The binder covers a face of the STAS/SEC14 domain-containing protein from Lutibacter sp. where a largely hydrophobic helix runs beside a strand and a polar loop. All structures and outcomes described here are computed, and none comes from an experiment.

Target sequence: MYSLISKYHILKENELIIEHHSGNLDIGSFINFKTTLSTDPSFSPNFNFIMDLRDVTFETSESDLKKYADFLTNSKKYKGKRKIAVITNTPNQVVSSVLFKQMYSNPSHIIEIFSTVNSALKWLQIEDLSVLKIKNAIESLKNTV

Starting binder, an 81-residue minibinder: MSKKDKKLSEKTQKKIKKLVKKVFSDILEEDDDEEDKFIKLVDKLFKKLGINKNNSFEEIMEIFDYVNEEYQELKKELEKK

Predicted complex (target, then binder):
């Protein structure tokens, strides 16, 4: 298992941020990524998120999940209202994502977990014309070195 | 058997097995779509088992390793029909 690699693309016209992560999820590296993302000129905390975690292994502790929750709570950059769709593949990813969702109960940040991109897009109410564009953007992030 | 089966008591395993069967049956009645069935199972069991921030991550992972094993057995049984 290798170090966390995180990439993002901001789709302003869809008010959407997509992220792809791979490797061993270290919470410090993940927070550093979120900090970097928030400095992008196109960033808005009110855009929805797709977080593709299908290539991630969680080796996190309860204290790590608390650190991330505290980061989001205290960050001026991550205030706002949004939906976060988490894409998962393995039991480790599912359980870890559901645990965080249950622990981080914030009515302004609605988290849902999915096993496919299509179900996430449907939940985000994204229309047919944008579906292919967004799926291609996710695949582009997945394949980028 | 996996090493993780030995960390849960037999009483706890029996309770989880019954609950997984019941909840999985309920999920099948609601939806024919096979996508997200494990996610729905996990989400419902978090609530029914009373899992919260006071449970250790290790405890939770042990429980859901067993849940996943039972889920795989139920899937195999469904495929026989």
């Amino acid at each position: 298992m290798y170090s966390l690699i995180s990439k993002y693309h901001i789709l302003k016209e869809n008010e959407l941020i997509i992220e792809h992560h791979s490797g061993n999820l270290d919470i410090g590296s993940f927070i550093n990524f979120k900090t970097t993302l928030s400095t992008d000129p196109s960033f808005s905390p009110n855009f929805n998120f797709i977080m593709d975690l299908r290539d991630v292994t969680f080796e996190t502790s309860e204290s790590d999940l608390k650190k991330y929750a505290d980061f989001l709570t205290n960050s001026k950059k991550y205030k706002g209202k949004r939906k976060i769709a988490v894409i998962t593949n393995t039991p480790n990813q599912v359980v870890s994502s559901v645990l965080f969702k249950q622990m981080y109960s914030n009515p302004s940040h609605i988290i849902e977990i999915f096993s496919t991109v299509n179900s996430a897009l449907k939940w985000l109410q994204i229309e047919d014309l944008s579906v292919l564009k967004i799926k291609n953007a996710i695949e582009s992030l997945k394949n980028t070195v | 058997m996996s090493k993780k089966d030995k960390k849960l008591s037999e009483k706890t395993q029996k309770k989880i097995k019954k609950l997984v069967k019941k909840v999985f049956s309920d999920i099948l009645e609601e939806d024919d779509d096979e996508e997200d069935k494990f996610i729905k199972l996990v989400d419902k069991l978090f609530k029914k088992l009373g899992i919260n921030k006071n449970n250790s991550f290790e405890e939770i992972m042990e429980i859901f390793d067993y849940v996943n094993e039972e889920y795989q057995e139920l899937k195999k049984e469904l495929e026989k029909k």

At the outset, the binder's second helix lays Phe38, Ile39, Val42 and Phe46 along the target's Pro91, Val94, Val95, Val98 and Leu99, with support from the third helix. The binder's Glu35 and Asp36 hydrogen-bond to the target's Thr116 and Ser115, respectively, and its Asp43 pairs with the target's Lys101. Each mutant is built on the incumbent, the best design so far, and compared with it.

## Mutant 1

Val42→Tyr enlarges a second-helix residue that rests on the target's Val94, Val95 and Val98. The mutant shows essentially no change in predicted affinity, and the incumbent stays. Tyrosine keeps the first two contacts, but the binder shifts, gaining a hydrogen bond to the target's Ser119 and losing the salt bridge to Lys101. These changes may offset each other.

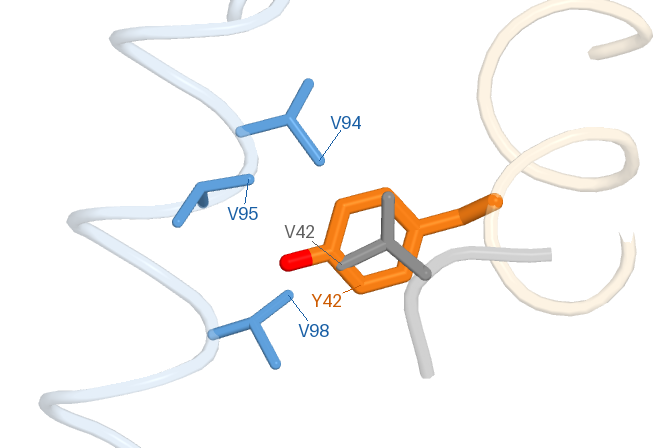
Val42→Tyr beside the target's Val94, Val95 and Val98, with the old side chain gray, the new one orange and target residues blue. In every panel, a dashed line is a polar contact in that particular model; some don't hold up in repeat predictions, and the text doesn't count them.

## Mutant 2

Phe38→Met + Val42→Leu + Phe46→His + Phe57→Leu alters four residues that together cover the target's helix from Pro91 to Gln102. The combination is expected to lower affinity sharply and is dropped. No reliable pose emerges. Removing three phenylalanines plausibly erodes the hydrophobic interface, though no single mutation can be blamed.

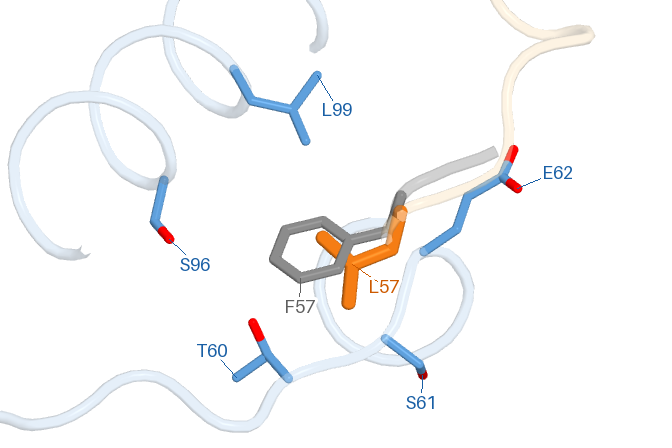
Phe57→Leu, laid onto the earlier pose, near the target's Thr60, Glu62 and Leu99.

## Mutant 3

Asp36→Asn + Phe46→Asn + Met61→Leu + Phe64→Met changes the partner of the target's Ser115 and three residues lying against its Val95, Val98, Leu99 and Gln102. Predicted affinity falls far below the incumbent's, with no dependable placement of the binder. Polar and hydrophobic contacts may both suffer.

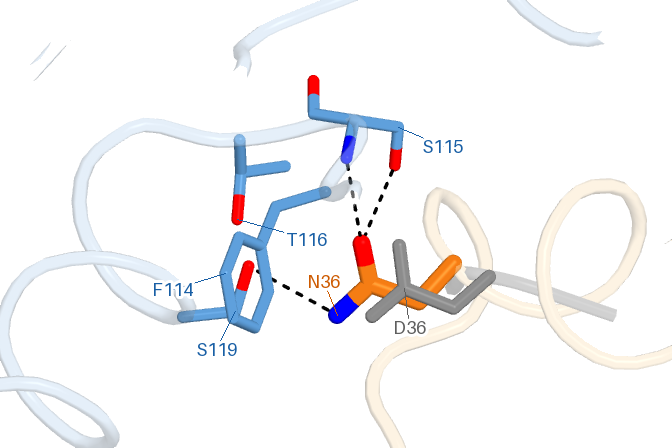
Asp36→Asn near the target's Ser115, Thr116 and Ser119.

## Mutant 4

Glu35→Gln neutralizes a second-helix residue that touches and hydrogen-bonds to the target's Thr116. The model expects binding to rise, and this mutant becomes the incumbent. Glutamine lies against the target's Ser115, while the binder's Asp36 gains a hydrogen bond to Ser119 and its Asp43 settles against Val98 and Lys101. These gains apparently outweigh the contacts that the binder's Phe38 and Val42 give up.

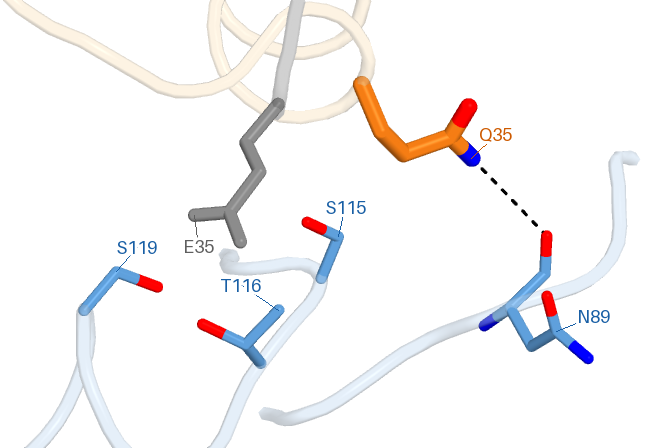
Glu35→Gln beside the target's Asn89, Ser115, Thr116 and Ser119.

## Mutant 5

Asp36→Tyr + Asp43→Asn + Phe46→Lys + Asn52→Thr replaces residues that, in order, bond to the target's Ser115 and Ser119, pair with Lys101, cover Val95 and Val98, and graze Leu99. The predicted outlook for binding is strongly negative, and no credible pose is found. Losing a salt bridge while placing a charge against valines could contribute.

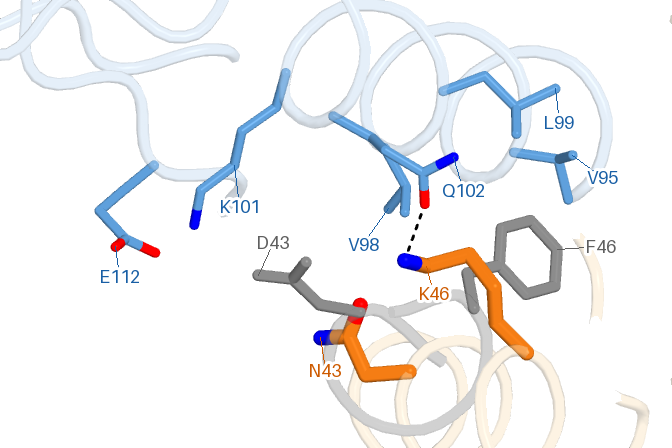
Phe46→Lys and Asp43→Asn near the target's Val95, Val98, Lys101 and Gln102.

## Mutant 6

Asp36→Ser + Ile39→Tyr + Lys47→Tyr + Ile51→Leu alters the partner of the target's Ser115 and Ser119, an isoleucine nestled between its Val94 and Ile113–Ser115, and two residues skimming its Gln102. Compared with the incumbent, the mutant shows a large loss of predicted affinity. Of the new residues, only Tyr39 holds contact, with the target's Val98 and Ile113. Its bulk may drive the accompanying shift, which breaks the salt bridge to Lys101.

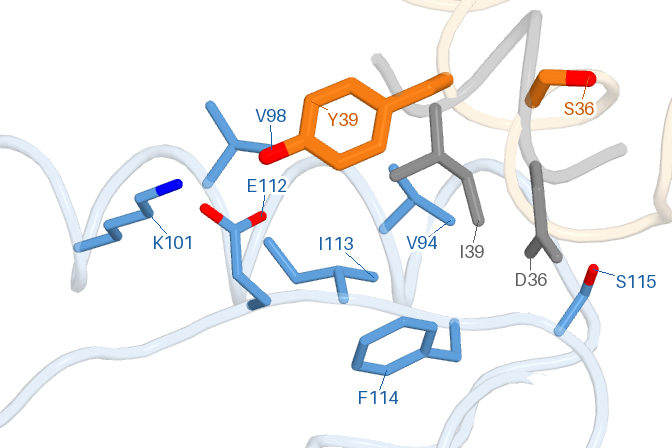
Ile39→Tyr and Asp36→Ser near the target's Val94, Val98, Ile113 and Ser115.

## Mutant 7

Phe64→Trp enlarges a third-helix ring that now sits on the target's Pro91 and Val95. It is expected to lower affinity greatly. The model cannot place the binder with confidence, suggesting that the double ring is too large for this spot.

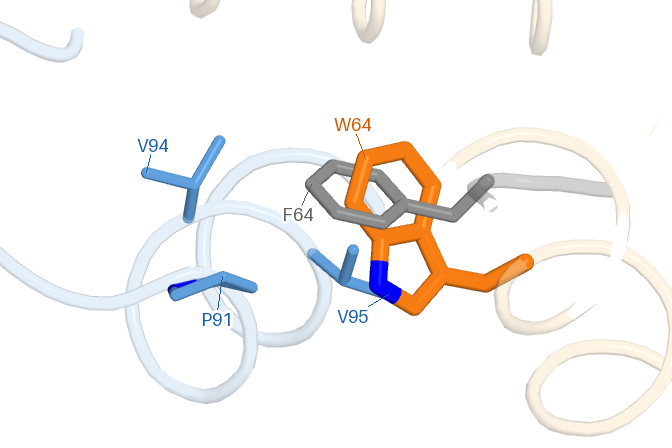
Phe64→Trp beside the target's Pro91, Val94 and Val95.

## Mutant 8

Asp31→Ile replaces a loop residue that only brushes the target's Lys122. Predicted affinity decreases relative to the incumbent. Isoleucine finds no lasting partner, and the binder slides, separating its Asp43 from the target's Val98. An acid probably suits the nearby lysine better.

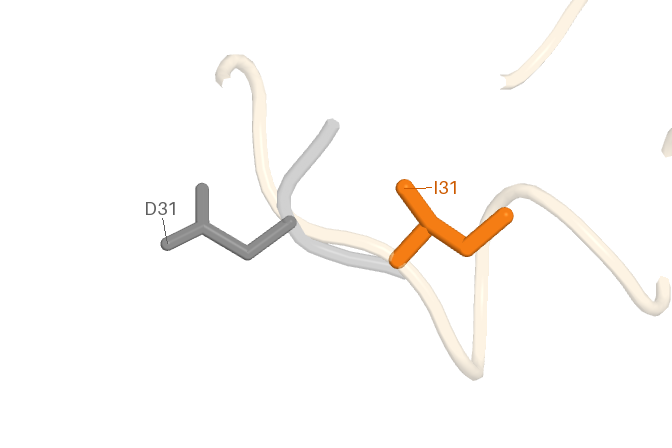
Asp31→Ile, with the old binder laid onto the new pose and no target residue near enough to draw.

## Mutant 9

Ser56→Phe puts a ring at a loop position in faint contact with the target's Glu62. The model expects binding to fall. The ring makes no stable contact, and in the shifted pose the binder's Asp36 loses its bonds to the target's Ser119 and Ser115 backbone, a plausible source of the decline.

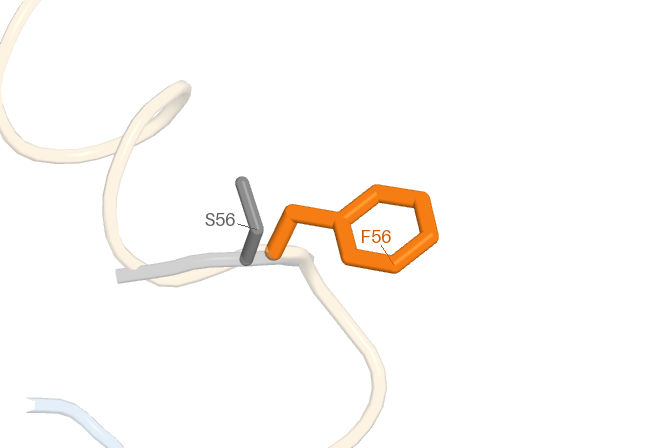
Ser56→Phe, with the old binder laid onto the new pose and no target residue within drawing range.

## Mutant 10

Ile60→Met changes a third-helix residue that leans on the target's Leu99. The predicted effect on binding is negative. Methionine touches the same leucine, so the contacts leave the loss unexplained.

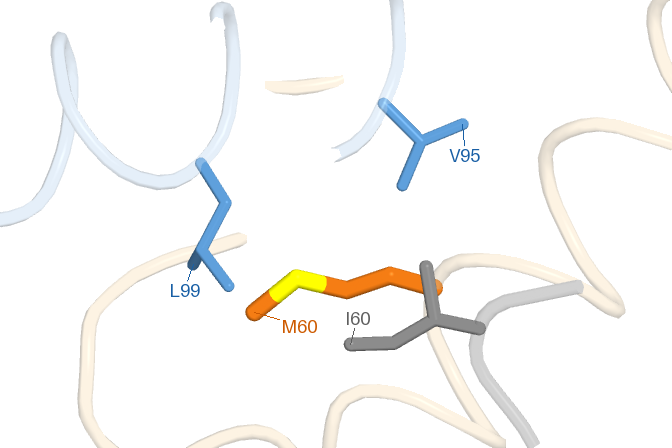
Ile60→Met beside the target's Val95 and Leu99.

## Mutant 11

Asp36→His replaces the carboxylate bonded to the target's Ser115, through both backbone and side chain, and to Ser119. The mutant shows a steep loss of predicted affinity and has no convincing pose. A ring probably cannot reproduce this compact network, which may also account for part of the losses in mutants 3, 5 and 6.

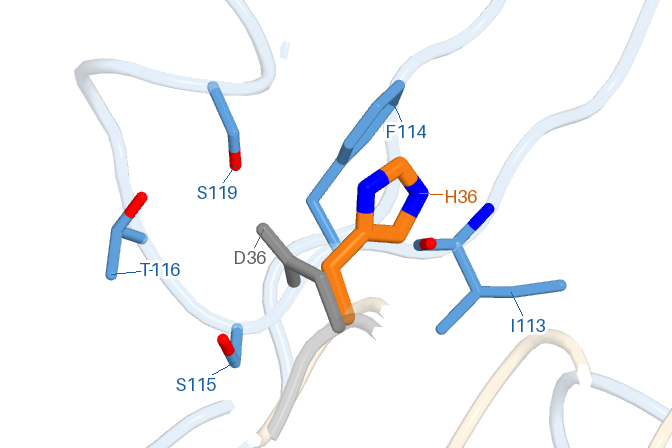
Asp36→His near the target's Phe114, Ser115, Thr116 and Ser119.

## Mutant 12

Ile39→Thr shrinks the residue seated among the target's Val94, Ile113, Phe114 and Ser115. It is expected to lower affinity. Threonine scarcely reaches Val94 and Ile113, and the binder moves, costing its Asp36 a hydrogen bond to Ser115. The smaller, more polar side chain seems to underfill the site.

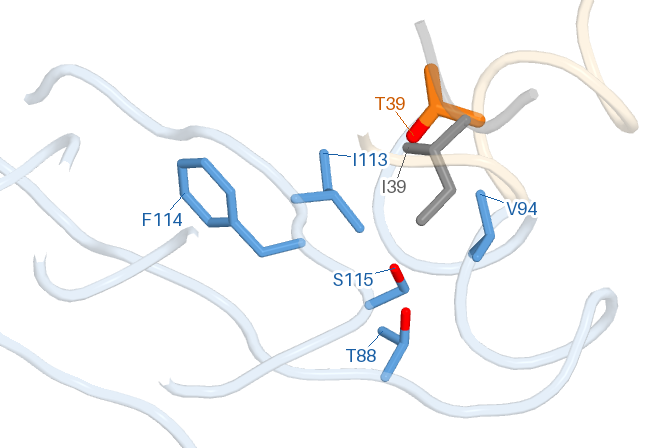
Ile39→Thr beside the target's Val94, Ile113, Phe114 and Ser115.

## Mutant 13

Phe64→Leu substitutes an aliphatic side chain for the ring on the target's Pro91 and Val95. Predicted affinity drops below the incumbent's. Leucine keeps Val95 but lets go of Pro91, perhaps because proline stacks better against a flat ring.

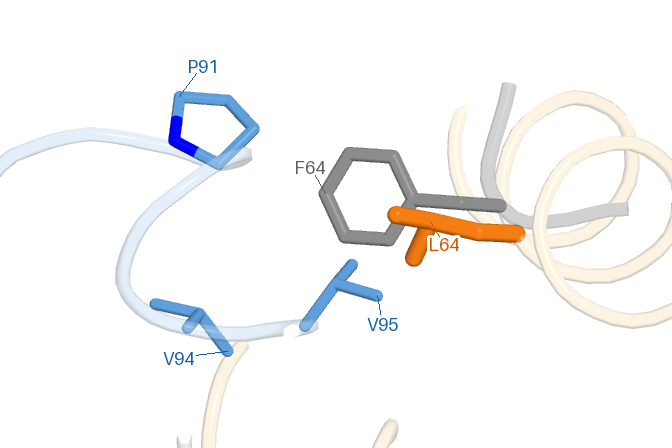
Phe64→Leu near the target's Pro91, Val94 and Val95.

## Mutant 14

Phe64→His places a smaller, more polar ring at the same site over the target's Pro91 and Val95. The model expects binding to rise, and the mutant becomes the incumbent. Histidine retains both contacts, so they do not explain the gain. Together with the tryptophan and leucine results, it suggests a preference for a compact aromatic ring.

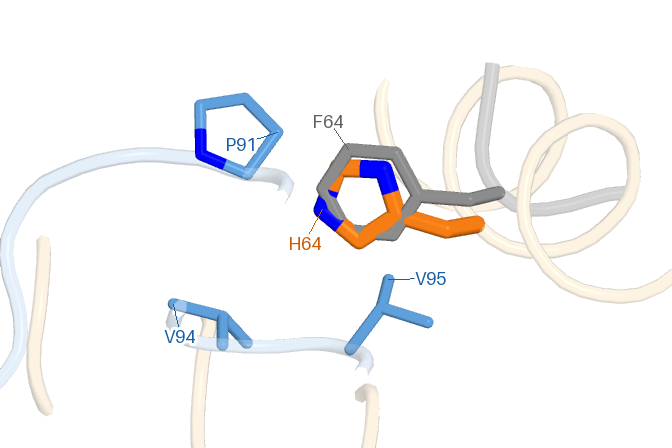
Phe64→His next to the target's Pro91, Val94 and Val95.

## Mutant 15

Lys53→Phe replaces a loop residue that barely reaches the target's Glu62. The predicted outlook for binding is positive, and the mutation is carried forward. Phenylalanine lies against the target's Glu62, Leu65 and Met103, probably helping by covering an additional hydrophobic patch.

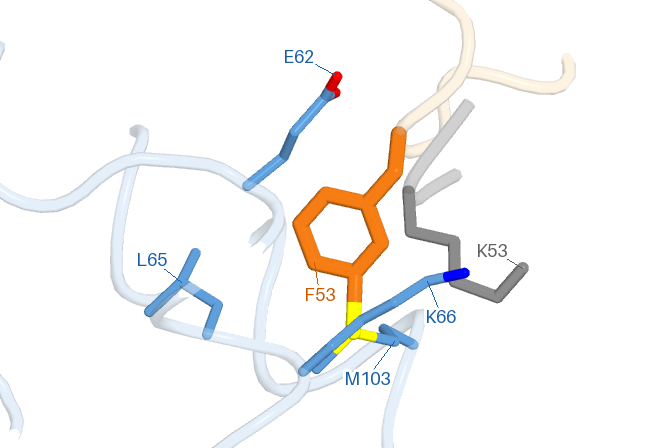
Lys53→Phe beside the target's Glu62, Leu65, Lys66 and Met103.

## Mutant 16

Asp36→Tyr + Val42→Ala + Ile51→Ser + Ile60→Val changes the partner of the target's Ser115 and Ser119 and trims three residues along its Val94, Val98, Leu99 and Gln102. Against the incumbent, the mutant shows a large loss of predicted affinity, and its pose is unresolved. Removing Asp36 may be enough, given mutant 11, although the other mutations could contribute.

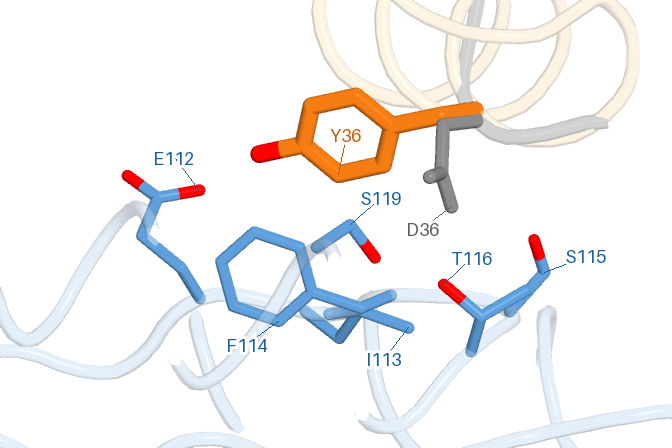
Asp36→Tyr, laid onto the earlier pose, near the target's Ser115, Thr116 and Ser119.

## Mutant 17

Leu19→Glu + Asn55→Leu + Phe57→Trp + Glu62→Gly alters four binder residues, of which only Phe57 steadily touches the target, at Val95 and Leu99. The combination is expected to raise affinity and becomes the incumbent. Tryptophan spans the target's Thr60 and Val95, while the other three remain off the interface. The binder's Asp33 gains a hydrogen bond to the target's Thr116, and its Ile51 backbone replaces Asp43 as the partner of Gln102. The larger ring may help, but its effect is not isolated.

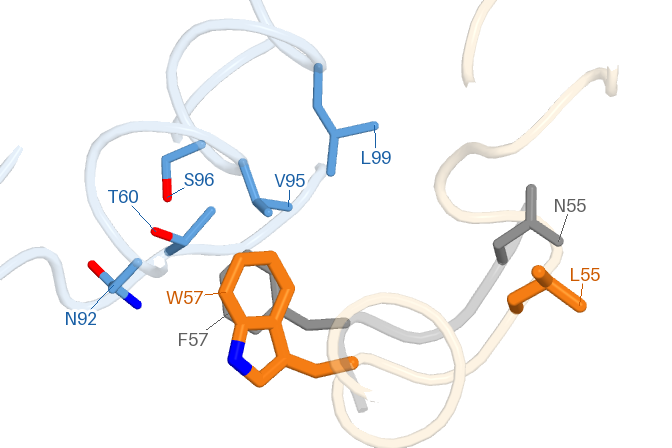
Phe57→Trp and Asn55→Leu near the target's Thr60, Val95 and Leu99.

## The resulting design

Mutant 17 is the best design overall, with a confidently modelled interface and predicted binding far above that of the start. It carries Leu19→Glu + Glu35→Gln + Lys53→Phe + Asn55→Leu + Phe57→Trp + Glu62→Gly + Phe64→His.

Final sequence: MSKKDKKLSEKTQKKIKKEVKKVFSDILEEDDDEQDKFIKLVDKLFKKLGINFNLSWEEIMGIHDYVNEEYQELKKELEKK

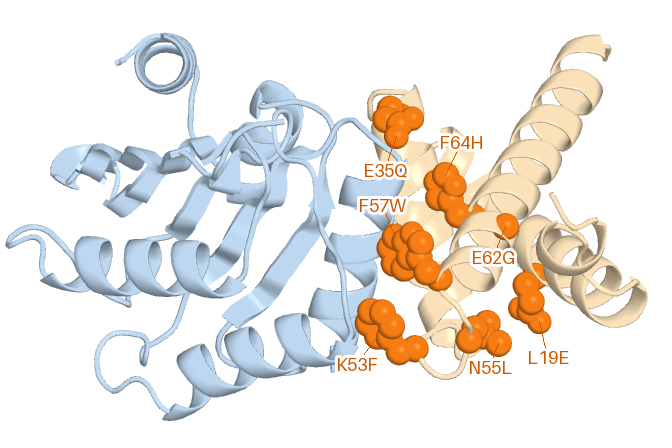
The final complex, with the target pale blue, the binder pale orange and side chains that differ from the start as orange spheres.

The predictions favor a hydrophobic center held between polar anchors. In the binder, Ile39 fills the space between the target's Val94 and strand, while Phe46, Trp57, Ile60 and Met61 cover the target's helix. Position 64 does best with histidine over the target's Pro91 and Val95, and position 53 with phenylalanine reaching its Leu65 and Met103. Position 42 tolerates valine or tyrosine.

Among polar positions, the model favors aspartate at binder position 36 for the target's Ser115 and Ser119, with neutral glutamine beside it at 35. The binder's Asp31 and Asp43 finish in salt bridges with the target's Lys122 and Lys101, although Asp43 is never mutated alone.

The predictions argue against replacing the binder's Asp36, shrinking Ile39 to threonine, and placing tryptophan or leucine at 64 or methionine at 60. They also disfavor hydrophobic side chains at loop positions 31 and 56, where those tried find no target surface to cover.